The target is the toxin RelE from Bacilli: MKKYNFDVYEKENGEAPFLEYLDSLDVKSRAKILRAITIVEDFGVHSPPGYIDHLDDGIYELRVKFSSNIFRCLYFHFSNNKYIITHGFTKKTQKTPSREITKSKEYRKDYLERKGDKDEK

The starting binder is a nanobody: EVQLVESGGGLVQAGGSLRLFCAASGFAVSDYGVSWLRQAPGKRREWVALIDMEGLLLYADSVKDRFTISRDNAKNTVSLQMNSLKPEDTAIYFCARTFWLSLSSLRLRFQYWGQGTQVTVSS

Here is the predicted structure of the unmutated complex.
Amino acid sequence: MKKYNFDVYEKENGEAPFLEYLDSLDVKSRAKILRAITIVEDFGVHSPPGYIDHLDDGIYELRVKFSSNIFRCLYFHFSNNKYIITHGFTKKTQKTPSREITKSKEYRKDYLERKGDKDEK
Amino acid sequence: EVQLVESGGGLVQAGGSLRLFCAASGFAVSDYGVSWLRQAPGKRREWVALIDMEGLLLYADSVKDRFTISRDNAKNTVSLQMNSLKPEDTAIYFCARTFWLSLSSLRLRFQYWGQGTQVTVSS
């Protein structure tokens, strides 16, 4: 039934950049982001306009507008309906900075290298 | 800085009740999801209940209608009222600060854990 199943990227030491990002936000912003993740899981590519966008080379963005901020969660497709959120950041500008796309690609490389050698659990 | 301390465990006969407490420091319990989990001897840790930052309550099927999670913002604590206890409820109980990515599929991530409190239910 779910179109997407999101998980979060963890560094080798177990730290999760996306969870650290959520920790940096106030409670209302966190709730809005978590609600938006649920919407995208239900609808996938059919999510309402403005929720998701493809940025570059399989890096996607989930956008949440709230209180004159744009909260952005970068993610990639891993396998089947599993999608991995690499990190989040807040920017008021329309365009996602290239440094954030580069960072997401670096996290994707790390994820694939370590998951490619291990069973999923 | 973030710490969670469980208390209220003990020995109780089957059919009895216990109330567990989770005292949090370093964060407000109203700002995050907080879960109870348990680990029986020789078993993996299993999720029991969640209260989220908006007050939504979720329970594992095995404890539904017997256990009640609640939050006291003034004391910065989360409690687990356990009624109609069974021997299979015997476990170390932990509280954990929790993020969820999907409540419908129970995709939970536990960030910080307490040390645990032992609950033993005798037949």

The site on RelE spans a strand (N5 to V8), its flanking loops, and a helical surface where hydrophobic L19, L22 and L34 lie among charged D23, R30 and E41. Numbering runs sequentially along each chain and follows no antibody scheme. All structures and binding changes here are computed predictions, not laboratory measurements.

## Step 1: Y32K

The starting design is the first running best. It has no reliable pose, so the contacts of its CDR1 residue Y32 are unknown. The predicted outcome for Y32K is a loss of affinity. The variant cannot be placed reliably either, leaving the cause open.

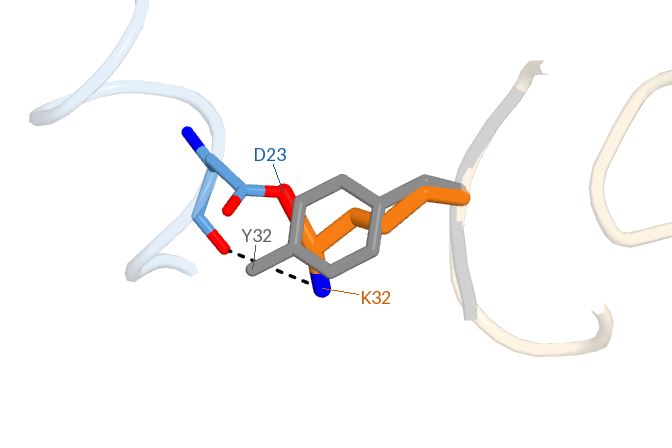
Y32K near target D23, with the old binder laid onto the new pose, the old side chain gray, the new one orange and target residues blue. In every panel, a dashed line is a polar contact in that particular model; a bond that most other predictions lack is treated as absent in the text.

## Step 2: Y32E and S104T

Y32E makes the same position acidic, while S104T adds a methyl group in CDR3. With both, the modelled binder appears to bind less tightly. There is no dependable pose before or after, and neither edit can be blamed alone.

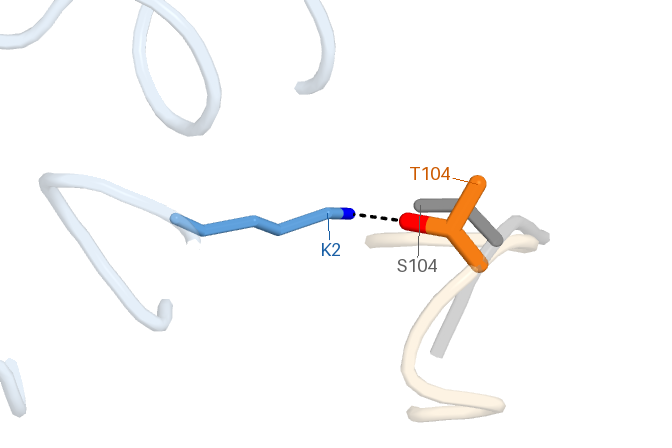
S104T near target K2.

## Step 3: M53K

M53K puts a charge in place of a CDR2 methionine whose partners are unknown. The edit is predicted to hurt binding. Losing a hydrophobic side chain may matter, but the pose is too uncertain to tell.

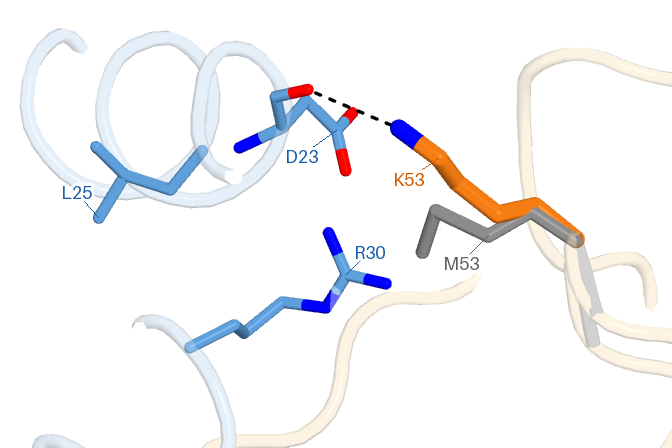
M53K near target D23, L25 and R30, with the old binder laid onto the new pose.

## Step 4: R107H

R107H swaps a CDR3 arginine, also without known contacts, for the shorter, mostly neutral histidine. In the prediction, this variant looks neither better nor worse than the running best. Its placement remains unsettled, and the edit is not kept.

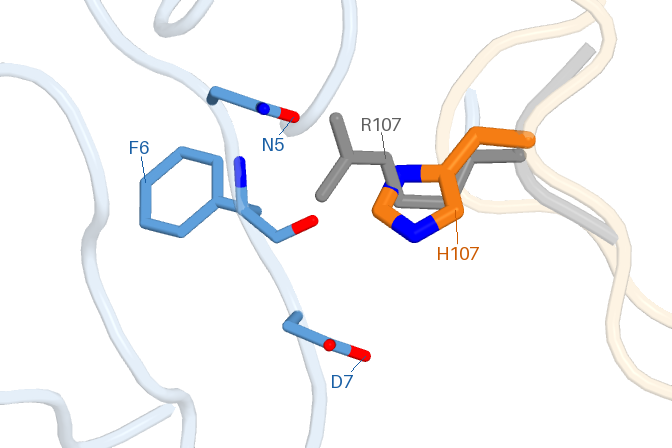
R107H near target N5, F6 and D7.

## Step 5: S30M and Y32D

S30M and Y32D bring a hydrophobic side chain and an acid into CDR1. The computed outcome is a loss of affinity, with no trustworthy contacts to explain it. Every variant so far with a charge at binder position 32 fares worse, and the start remains the running best.

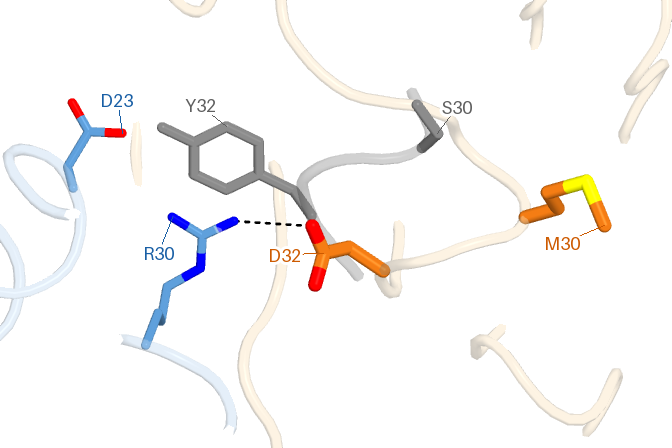
S30M and Y32D with target D23 and R30.

## Step 6: R109Y

R109Y replaces another CDR3 arginine of unknown contacts with an aromatic residue. With it, the binder is predicted to bind more tightly.

A credible pose now emerges. Binder Y109 hydrogen-bonds to target D7 and the backbone of target V8, and rests against target V8 and L19. A ring tipped with a hydroxyl probably suits this partly hydrophobic, partly polar patch better than a flexible cation. R109Y is carried forward.

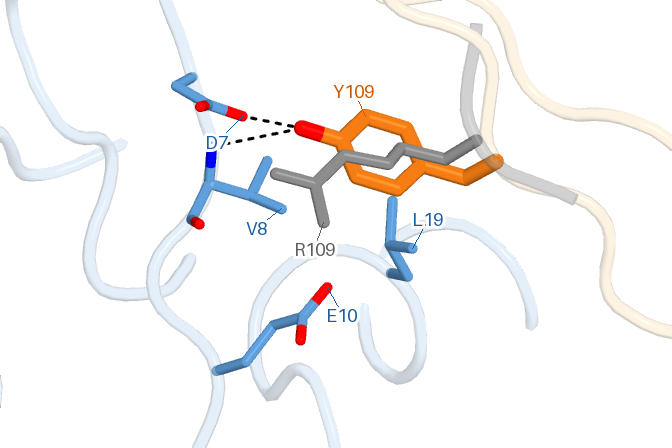
R109Y with target D7, V8, E10 and L19.

## Step 7: Y32D

Y32D now comes alone. In the running best, Y32 hydrogen-bonds to target D23 and lies against target R30. The modelled variant looks like a far worse binder, and its pose becomes uncertain. Aspartate lacks the ring's reach and may repel target D23. Since lysine also fares worse here, losing the tyrosine is a likelier common cause than the sign of the charge. Y32 stays.

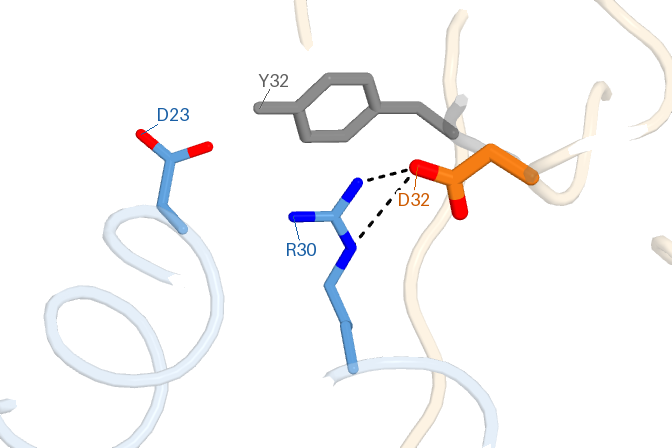
Y32D with target D23 and R30.

## Step 8: F99Y and L101I

F99Y and L101I both lie in CDR3. Binder F99 sits against target L19, L22, D23 and R30, while binder L101 touches target F6, D7, V8, F18, I37 and I85. Together, the edits are predicted to help binding greatly.

Y99 keeps the ring's contacts and adds hydrogen bonds to the side chain and backbone of target D23. I101 touches only target F6 and V8. Elsewhere, binder S102 gains a hydrogen bond to target N5, binder Y32 loses its bond to target D23, and binder W100 eases off target L34. The new hydroxyl plausibly adds polar anchoring without sacrificing packing, though this step cannot separate the edits. Both are kept.

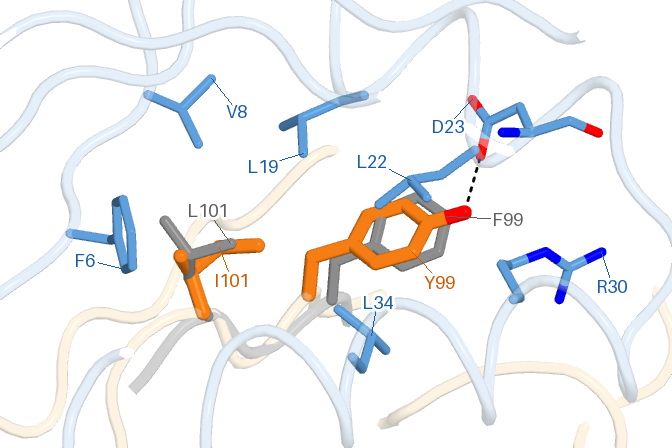
F99Y and L101I with target F6, V8, L19, L22, D23 and R30.

## Step 9: W100L

W100L shrinks a CDR3 tryptophan that only grazes target L34 and T38. The predicted outcome is a large gain of affinity.

L100 itself merely brushes target L34, so its own contacts do not explain the gain. Around it, binder M53 meets target L34, binder Y32 hydrogen-bonds to target R30, and the backbone of binder L103 bonds to target E41. Some contacts go, including the bond from binder S102 to target N5. Removing a bulky, little-used ring may let the loops settle more favorably. W100L joins the running best.

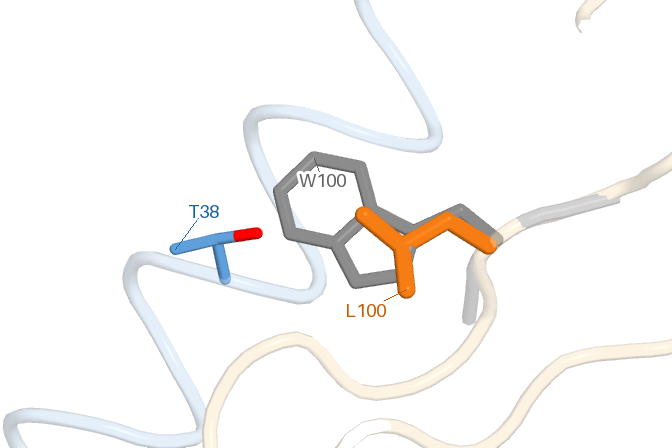
W100L near target T38.

## Step 10: R107E and Y109L

R107E reverses a charge that forms a salt bridge with target D7, and Y109L removes a ring now resting on target E10 and L19. With these edits, the modelled binder appears to bind far less tightly.

E107 puts a negative charge beside target D7, while L109 touches target V8 and L19. Binder Y32 and Y99 lose their hydrogen bonds to target R30. Repulsion between the acids is a likely contributor, but the lost ring may matter too. Neither edit is kept.

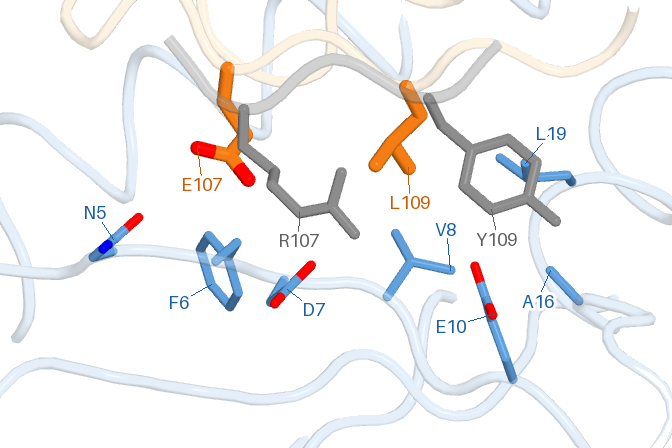
R107E and Y109L with target D7, V8, E10 and L19.

## Step 11: R97K

R97K keeps the positive charge at the base of CDR3, where R97 forms a salt bridge with target D23. The edit is predicted to hurt binding severely.

K97 still makes the bridge, but binder Y99 loses its contact with target L22 and its bond to the target D23 backbone, and binder M53 leaves target L34. Arginine's longer reach and flat, branched tip may hold an arrangement that charge alone cannot. R97 stays.

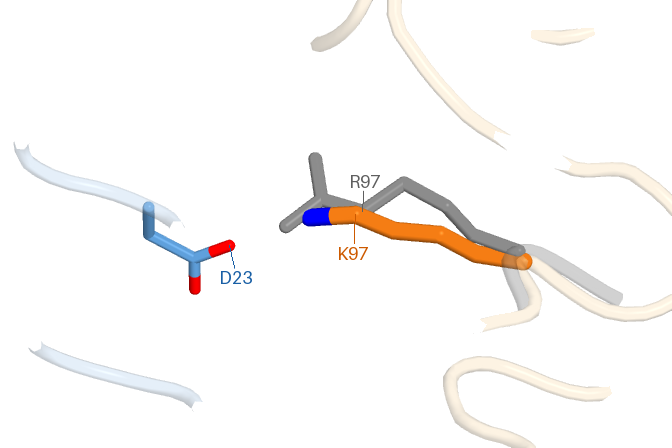
R97K with target D23.

## Step 12: L57I and S104R

L57I alters a CDR2 residue with no lasting target contact. S104R replaces a serine that touches target K3 and hydrogen-bonds to target N5, E41 and the Y4 backbone. The variant's predicted binding looks about equal to that of the running best.

I57 still has no steady partner. R104 trades the serine's bonds for a salt bridge with target D42, while approaching the positive target K3. These effects may roughly cancel. Neither edit is carried forward.

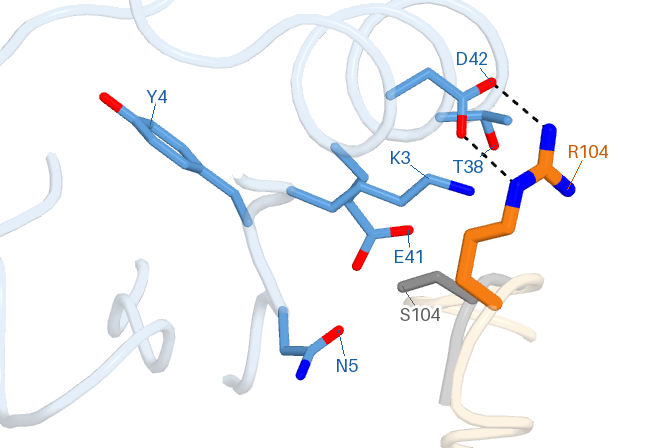
S104R with target K3, Y4, N5, E41 and D42.

## Step 13: Y99I and R107M

Y99I replaces a tyrosine that contacts target L19, L22 and L34 and hydrogen-bonds to target D23 and R30. R107M removes the charge paired with target D7. The computed outcome is a large loss of affinity.

I99 touches only target L22 and L34, and M107 lies against target D7 without a salt bridge. Hydrophobic contact apparently cannot replace the polar bonds, although each edit's share is unknown. Both are dropped.

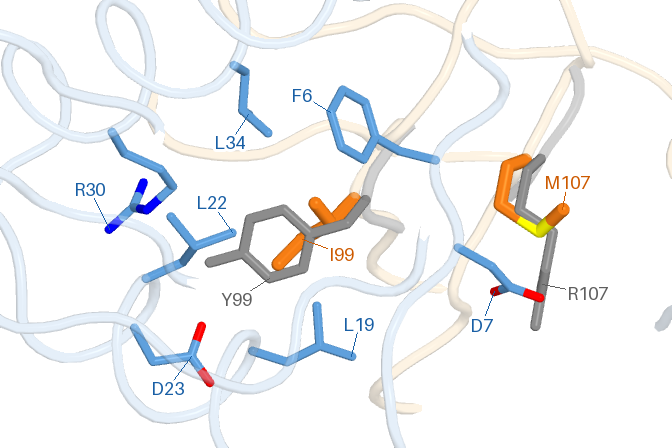
Y99I and R107M with target D7, L19, L22, D23, R30 and L34.

## Step 14: Q111Y

Q111Y enlarges a residue near the end of CDR3 that hydrogen-bonds to target D23. With it, the binder is expected to bind far less tightly.

Y111 hardly contacts target D23, and binder M53 and Y99 each lose an interaction with target R30. The rigid ring probably cannot aim its hydroxyl where glutamine places its amide. Q111 stays.

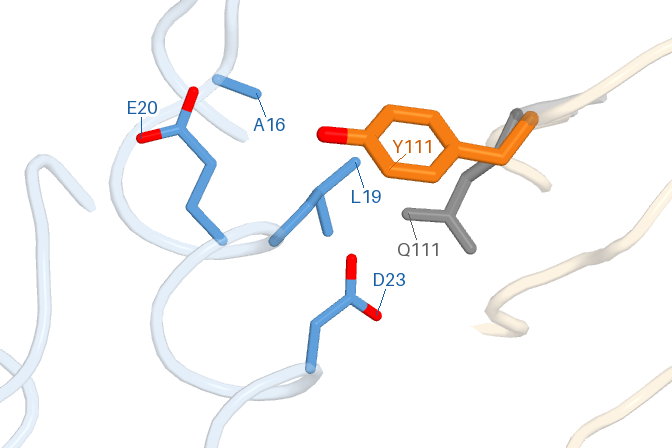
Q111Y with target A16, L19, E20 and D23.

## Step 15: Y99N

Y99N puts a small polar residue where tyrosine spans the target's leucines, D23 and R30. The edit is predicted to hurt binding greatly.

N99 only skims target L19, L22, D23 and L34, and binder M53 loses target R30, A31 and L34. This single edit suggests that polarity is not enough without the ring's size and reach. Y99 stays.

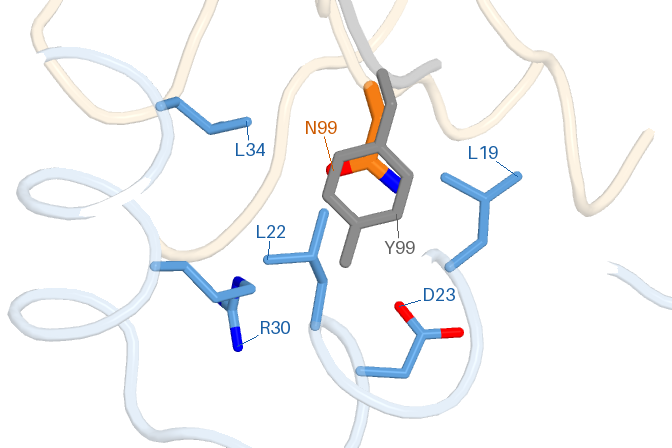
Y99N with target L19, L22, D23, R30 and L34.

## Step 16: Y99K and S105M

Y99K exchanges the same ring for a cation, and S105M replaces a CDR3 serine resting on target N5. In the prediction, this variant looks like a far worse binder than the running best. No reliable pose remains to show why. A charge among the target's leucines could be costly, but the methionine may also contribute. Neither edit is kept.

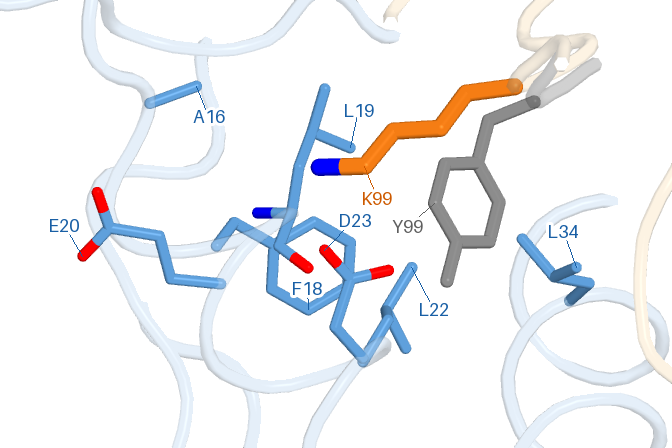
Y99K with target L19, L22, D23 and L34, the variant laid onto the earlier design's pose.

## What RelE asks of a binder

The overall best design comes from step 9 and carries F99Y, W100L, L101I and R109Y. It has a confidently modelled interface and is predicted to bind far better than the start.

Its sequence is: EVQLVESGGGLVQAGGSLRLFCAASGFAVSDYGVSWLRQAPGKRREWVALIDMEGLLLYADSVKDRFTISRDNAKNTVSLQMNSLKPEDTAIYFCARTYLISLSSLRLYFQYWGQGTQVTVSS

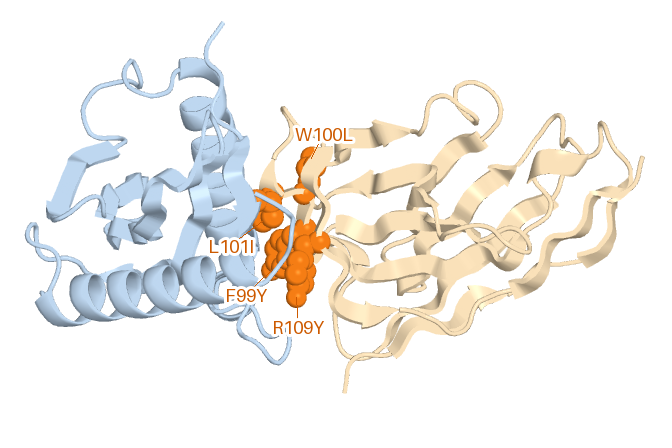
The final complex, with the target pale blue, the binder pale orange and side chains that differ from the start as orange spheres.

The predictions favor a CDR3 that spans the target's helical surface and strand. At its center, a tyrosine at binder position 99 covers the target's leucines and bonds to target D23 and R30. Binder R97 and Q111 also engage target D23, where geometry seems to matter as well as charge. Binder Y32 and hydrophobic M53 support them around target R30.

Along the strand, the favored binder has a tyrosine at 109, an arginine at 107 facing target D7, and an aliphatic residue at 101. Serine at 104 supplies hydrogen bonds, though arginine appears tolerated, and leucine is preferred to tryptophan at 100.

The predictions argue against charges at binder positions 32 and 53, nonaromatic residues at 99, lysine at 97, tyrosine at 111 and, less certainly, an acid facing target D7.